A minibinder against a Halostella DUF7344 protein

We start with a helical minibinder of 74 residues, which lays its first helix against the target, a DUF7344 domain-containing protein from Halostella.

Here is the target: MMDRLQRFSGTGTVRTDGGDRSVDELSEALADPRRRIVVSALLDADSSVPVADIVDRIADEKQRDTDRDGSPPDRQRIRTSLVQVHIPKLFRANVASHDDDAGTVVPKPALDDTRALLKPADSSGGSV

And the starting design: SIDKLIDLYLDLKEKVIDKLFDKFKGDFDEVAFYFNTGDKEYKAFLKNKDKYGEKLAEYIEYLKMVLEELEKEQ

Predicted complex (target, then binder):
């Protein structure tokens, strides 16, 4: 691996327009917390992940934040927004796709490039 | 401009989804009625942008109309 010689190229991703366009596109694709949950699930599994598992993660996050359990689960809304909006936005960034027949989210080649954008907690204890 | 149409389509779709779920209180069959046709055209568009770009624009206008009607009902 030529990590010292590739400091601007990263992991061998090919850029047709010769720039940092993919960084801006990846940052925009990860602006929404639901899309970050999708990407984290894919990175953790190192494989495809059922949409239902991602829906569960998002629902659990929402329930913890609101501390309101009297409402019906938003799972249908969460799934609809994932399938109709958020996974397509990740697809445009070449990060993920939806396999409708399998009911899964599938990694795309730019997924690994998102790691640096998702791990800010590596600094445990200040500048450390 | 085709990237702009896709951005607009996805942003409009999110707004309409939220309004429909608010209106129908999670009745997915009612919500899904508004998206099944448009989702088919969007997927066809991804496969052949030159052929289906006008259909995407037509569905964008449909979503604007649905959003306007939902906002009138408040």
């Amino acid at each position: 691996m030529m990590d010292r010689l590739q400091r601007f190229s990263g992991t061998g991703t090919v850029r047709t327009d010769g720039g940092d366009r993919s960084v801006d596109e990846l940052s925009e694709a990860l602006a929404d917390p639901r899309r970050r949950i999708v990407v984290s699930a894919l990175l953790d599994a190192d494989s495809s992940v059922p949409v239902a598992d991602i829906v569960d993660r998002i629902a659990d996050e929402k329930q913890r934040d609101t501390d309101r359990d009297g409402s019906p689960p938003d799972r249908q809304r969460i799934r609809t927004s994932l399938v109709q909006v958020h996974i397509p936005k990740l697809f445009r960034a070449n990060v993920a796709s939806h396999d409708d027949d399998a009911g899964t989210v599938v990694p795309k080649p730019a997924l690994d490039d998102t790691r640096a954008l998702l791990k800010p907690a590596d600094s445990s204890g200040g500048s450390v | 401009s085709i990237d702009k149409l896709i951005d607009l389509y996805l942003d409009l779709k999110e707004k309409v989804i939220d309004k429909l779920f608010d209106k129908f209180k999670g009745d997915f069959d009612e919500v899904a009625f508004y998206f099944n046709t448009g989702d088919k055209e969007y997927k066809a568009f991804l496969k052949n942008k030159d052929k289906y770009g006008e259909k995407l624009a037509e569905y964008i206008e449909y979503l604007k109309m649905v959003l306007e009607e939902l906002e009138k009902e408040q």

Along that helix, acidic side chains pair with the target's R34, R77, K89 and R92, while the binder's I6, L10, I17 and F21 provide nonpolar packing. Every structure and binding outcome here is predicted, and none is measured. We compare each design with the baseline, the best so far, and carry its mutations forward only if it does better.

1. We begin with L to V at position 10, E to Y at 14 and F to Y at 28. On the target, the leucine touches P88 and K89, the glutamate R34 and V85, and the phenylalanine Q76. Predicted affinity falls sharply. No reliable pose emerges, perhaps partly because tyrosine cannot replace the salt bridge to R34.

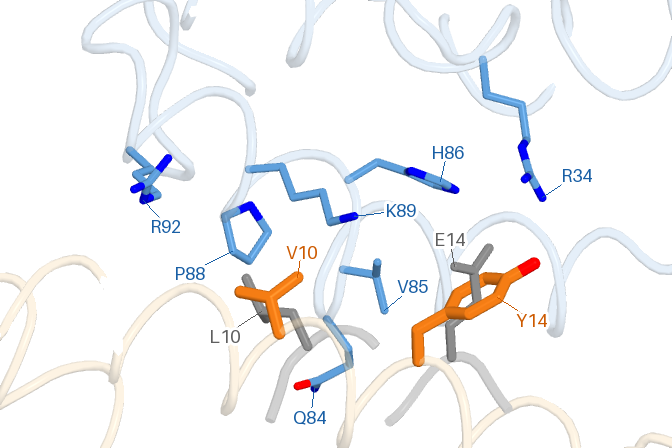
Mutations E14Y and L10V near target R34, V85 and K89, with old side chains gray, new ones orange and target residues blue. Throughout, dashed lines are the polar contacts of just the one model drawn; some don't hold up in repeat predictions, and the text doesn't count them.

2. Next come E to R at position 14, I to V at 17 and F to Y at 21. The originals meet target R34 and V85, T80 and Q84, and Q76, R77 and T80, respectively. This is predicted to weaken binding greatly. The placement is uncertain, but arginine may repel R34.

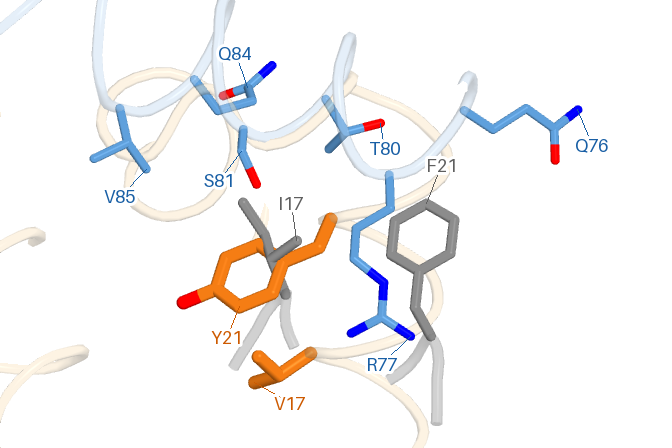
F21Y and I17V overlaid on the baseline pose, near target R77, T80 and Q84.

3. Now take F to L at position 21, K to G at 43 and L to R at 46. Only F21 has steady target contacts, around R77. Predicted affinity plunges, leaving no dependable pose. Leucine may cover less surface, and glycine could loosen the binder's third helix.

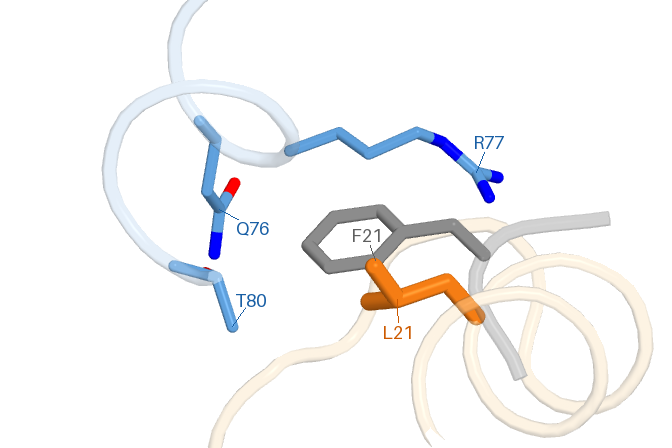
F21L beside target Q76, R77 and T80.

4. We try I to E at position 6, K to A at 13 and F to D at 21, replacing contacts with target R92, Q84 and V85, and the R77 patch. Predicted affinity falls. The pose shifts: E6 pairs with target R92 and D21 with R77, but A13 loses contact, and binder D3 and D18 lose their salt bridges. The new pairs seem merely to displace old ones.

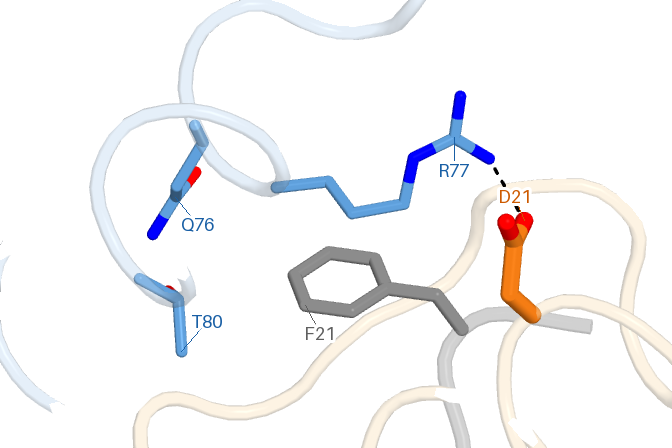
F21D with target Q76, R77 and T80.

5. This design has D to Q at position 11, E to Y at 14 and F to M at 21. The acids pair with target K89 and R34, and the ring lies against R77. Predicted affinity drops steeply. The binder cannot be placed reliably, possibly for want of those charges and that packing.

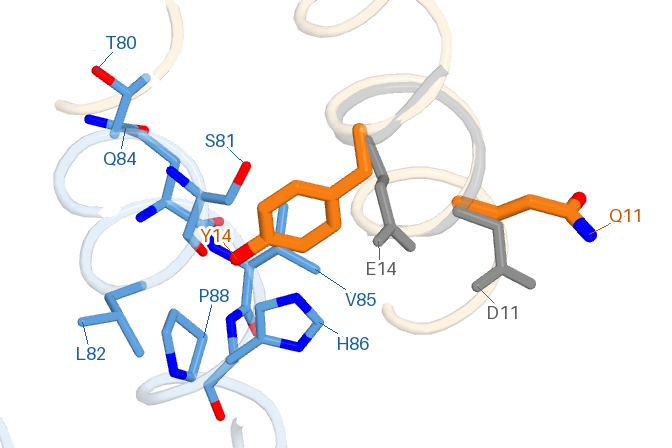
E14Y and D11Q superimposed on the baseline pose, near target V85, H86 and P88.

6. Consider K to F at position 13, E to F at 14 and F to Q at 21, whose target partners include Q84, R34 and R77, respectively. Binding is predicted to weaken severely. No trustworthy pose results, and the new rings probably cannot satisfy those polar partners.

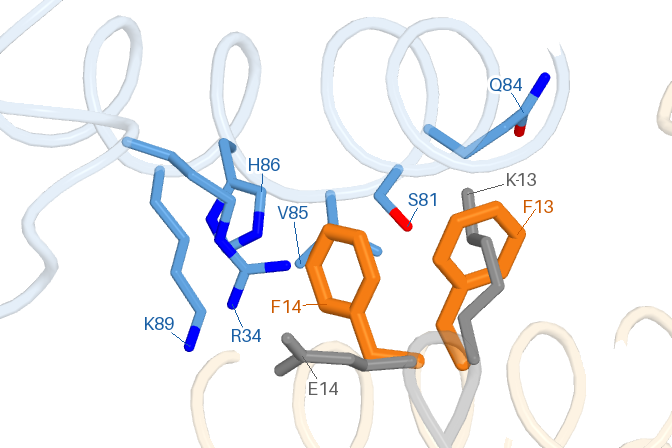
E14F and K13F laid onto the baseline pose, near target R34 and Q84.

7. Here we have D to G at position 3 and F to L at both 21 and 28. The aspartate pairs with target R92, and both rings touch Q76. Predicted affinity falls a long way. With the docking unresolved, we can only suspect that leucine replaces those broad rings poorly.

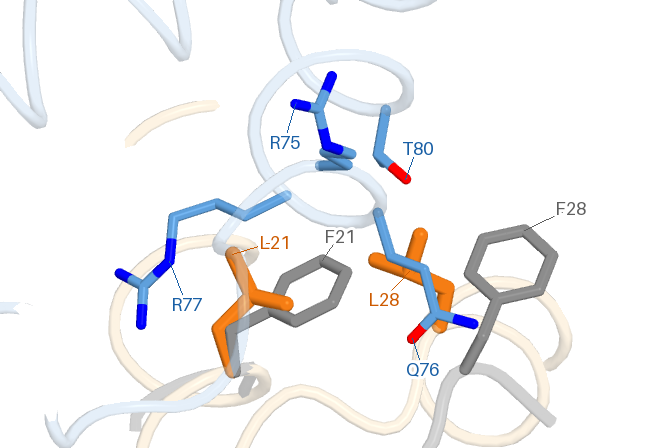
F21L and F28L on the baseline pose, beside target Q76 and R77.

8. Next are D to E at position 3, D to S at 39 and L to I at 46. The aspartates contact target R92 and Q84, while the leucine has no steady partner. Predicted affinity rises, making this the baseline. E3 gains packing and a backbone hydrogen bond with target R92, S39 only grazes Q84, and I46 settles against F91 and R92. That nonpolar contact may outweigh packing lost by binder I6 and K13, though no mutation is tested alone.

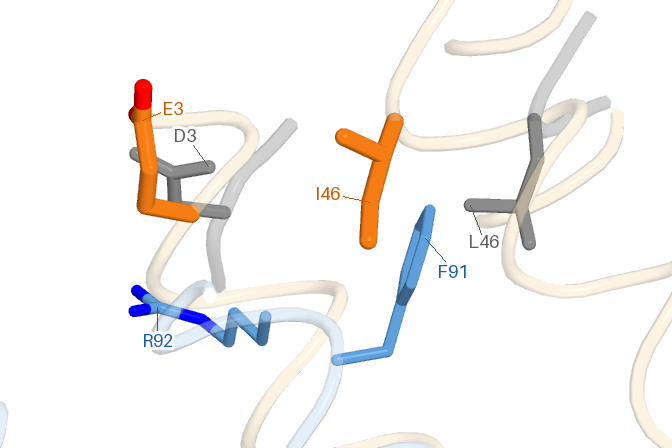
D3E and L46I beside target F91 and R92.

9. We turn to D to K at position 18, F to M at 21 and Y to F at 42. The first two originals contact target R77, and the tyrosine rests on P88 and F91. Predicted affinity falls heavily. There is no convincing pose, and lysine facing R77 plausibly turns attraction into repulsion.

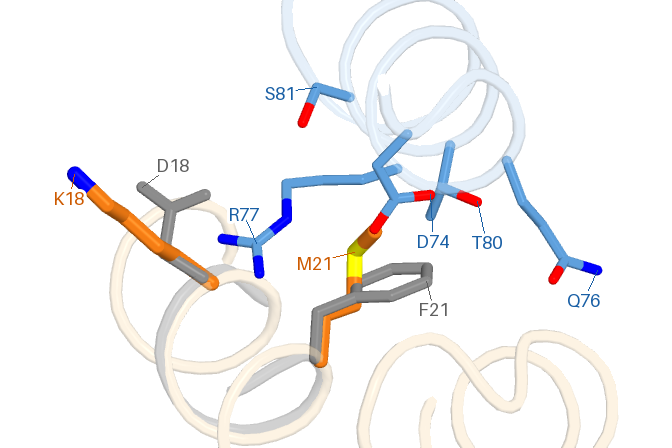
F21M and D18K overlaid on the baseline pose, near target R77 and T80.

10. Those same contacts are in play with D to E at position 18, F to M at 21 and Y to Q at 42. This is predicted to weaken binding greatly, and the placement is unclear. The charge survives here, so suspicion falls on the missing rings.

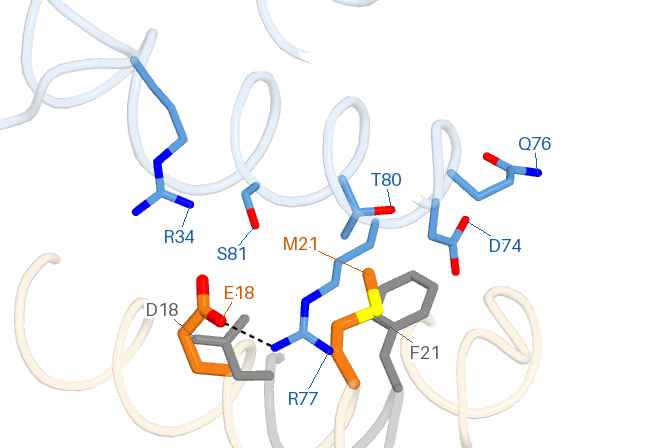
F21M and D18E near target Q76, R77 and T80.

11. Now come G to K at position 53, E to K at 68 and Q to N at 74, all without steady target contacts. Predicted affinity rises, and we carry these mutations forward. The new residues have no steady contacts either, although binder I6 regains its packing against target R92. Contacts explain little here; replacing glycine might steady the fourth helix.

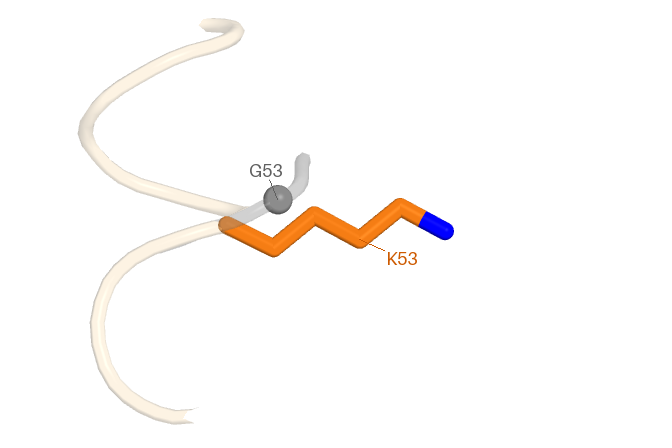
G53K, with no target residue close enough to draw.

12. Take E to K at position 3, I to Y at 6 and F to P at 28. The first two originals hold target R92, and the third touches Q76. Predicted affinity drops sharply. K3 moves to target F8, Y6 skims P88 and R92, and P28 still meets Q76. Binder Y42 and I46 also lose some packing, suggesting a disturbance around R92.

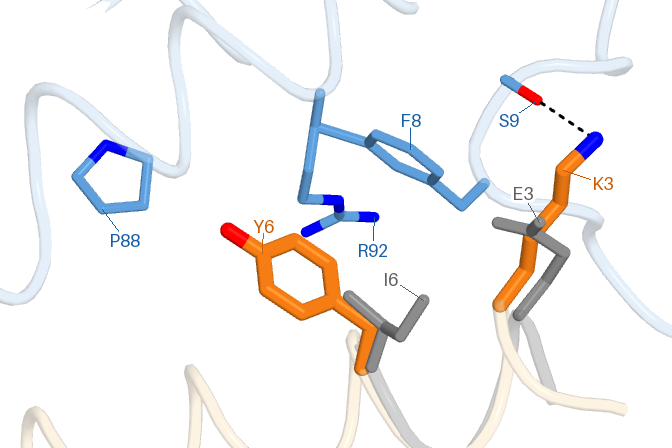
E3K and I6Y near target F8, P88 and R92, with the old binder laid onto the new pose.

13. This design combines I to Y at position 6, Y to F at 42 and L to I at 56. I6 touches target R92; Y42 meets target P88, F91 and the H98 backbone; L56 has no steady partner. Binding is predicted to weaken greatly. Both new rings make only glancing contact, and I56 stays uninvolved. Losing the hydroxyl probably costs the hydrogen bond to H98.

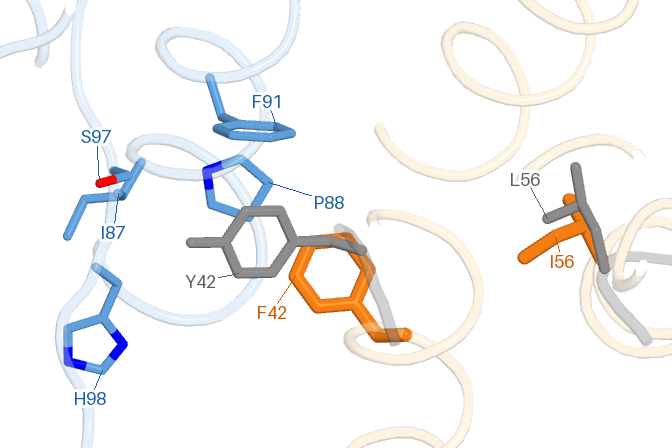
Y42F and L56I, with target P88, F91 and H98.

14. We pair I to Y at position 6 with F to M at 45 and D to E at 50. Only the isoleucine steadily contacts the target, at R92. Predicted affinity plunges. Y6 hardly engages, M45 and E50 find no partner, and binder E3, K43 and I46 each lose an interaction. Tyrosine may be too bulky here.

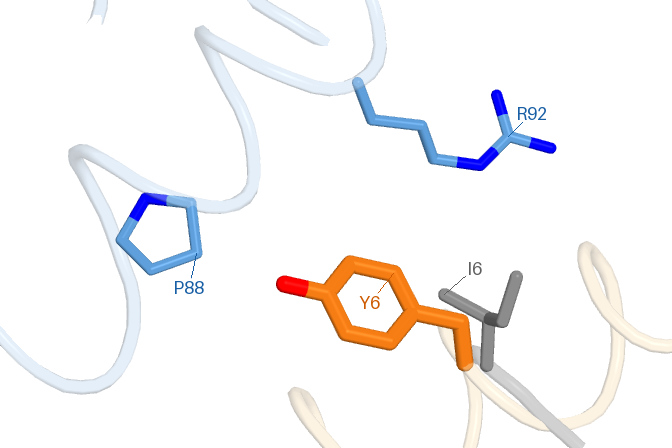
I6Y beside target P88 and R92.

15. Next we make D to E at position 22, N to G at 36 and I to S at 46. These originals contact target R77, Q84, and F91 with R92, respectively. Predicted affinity falls. Each replacement only brushes the target, and contacts gained elsewhere apparently cannot repay the lost salt bridge, hydrogen bonding and packing.

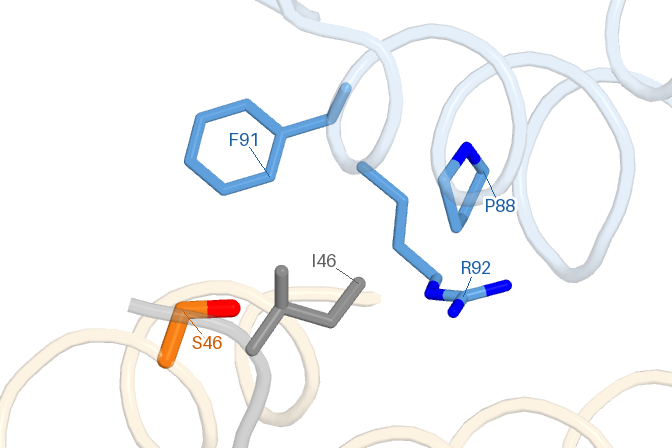
I46S near target P88, F91 and R92.

16. Consider I to Y at position 6, K to A at 13 and G to S at 38. On the target, the isoleucine touches R92, the lysine hydrogen-bonds to Q84, and the glycine grazes Q84 and D100. Predicted affinity falls steeply. The pose shifts, Y6 leans on target P88, and A13 and S38 scarcely make contact. A looser hold on Q84 and R92 is the likely cause.

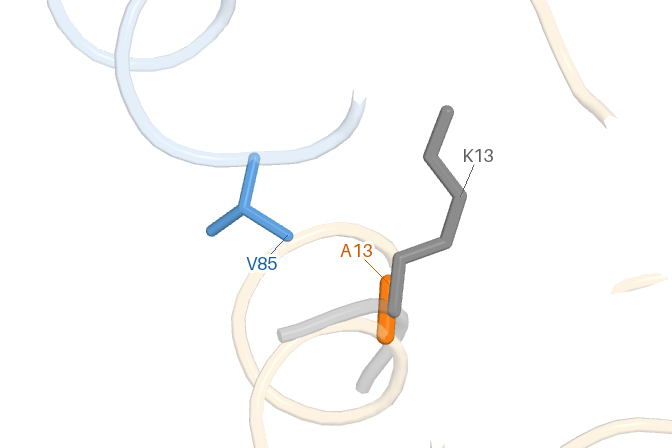
K13A near target V85, with the old binder laid onto the new pose.

17. Now we combine E to K at position 3, F to P at 28 and G to S at 38, which sit by target R92, Q76 and Q84. This is predicted to weaken binding severely. K3 pairs with target E25 instead, P28 keeps Q76, and S38 has no steady contact. R92 may repel the lysine, and proline may strain the second helix.

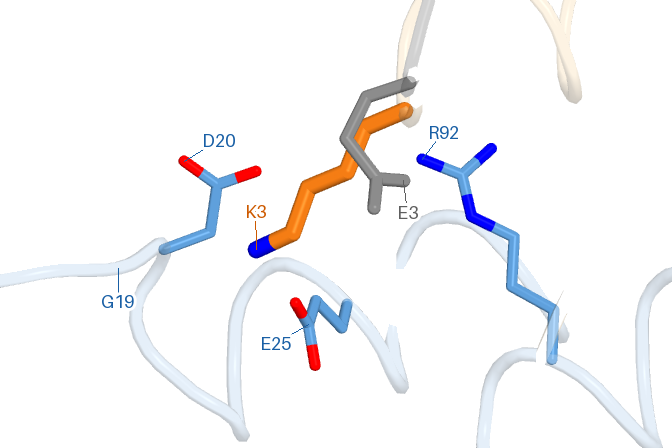
E3K with target E25 and R92.

18. Here are L to Y at position 10, D to S at 18 and F to L at 21. The leucine rests on target K89, and the other originals share R77. Predicted affinity drops far below the baseline. No reliable pose remains, possibly because R77 loses both a charge partner and a ring.

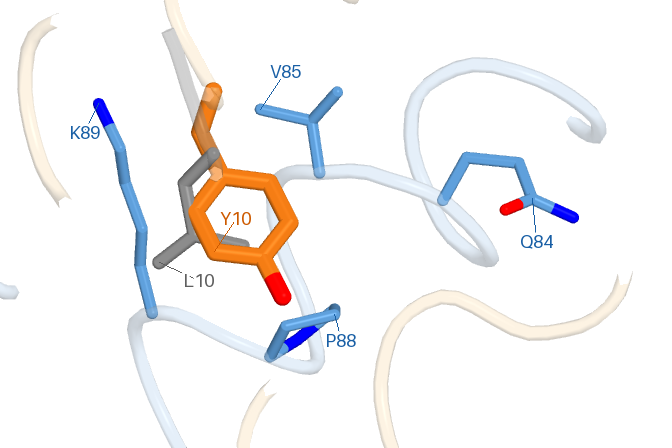
L10Y near target V85, P88 and K89.

The best overall is design 11, with predicted affinity far above the start. It carries D3E, D39S and L46I from design 8, plus G53K, E68K and Q74N.

Its sequence is: SIEKLIDLYLDLKEKVIDKLFDKFKGDFDEVAFYFNTGSKEYKAFIKNKDKYKEKLAEYIEYLKMVLKELEKEN

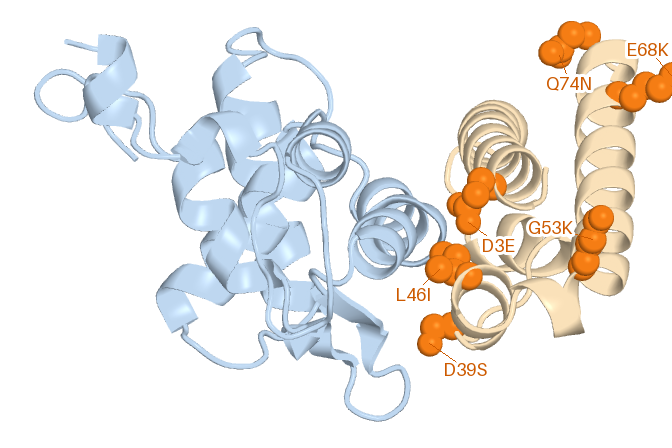
The final complex, with the target pale blue, the binder pale orange and side chains that differ from the start as orange spheres.

So what does this target want? The predictions favor acids at binder positions 3 and 7 for target R92, at 14 for R34, and at 18 and 22 for R77. Between them they favor aliphatic side chains at 6, 10 and 17, lysine at 13 to hydrogen-bond with target Q84, and phenylalanines at 21 and 28 around Q76. On the binder's third helix, Y42 and K43 reach the target's H98 backbone, while nonpolar I46 covers target F91 and R92.

The predictions disfavor positive charge at binder positions 3, 14 and 18, tyrosine at 6, proline at 28, and every replacement tried for K13, E14, F21 or Y42. Because the mutations always come in groups, each of these preferences remains an inference.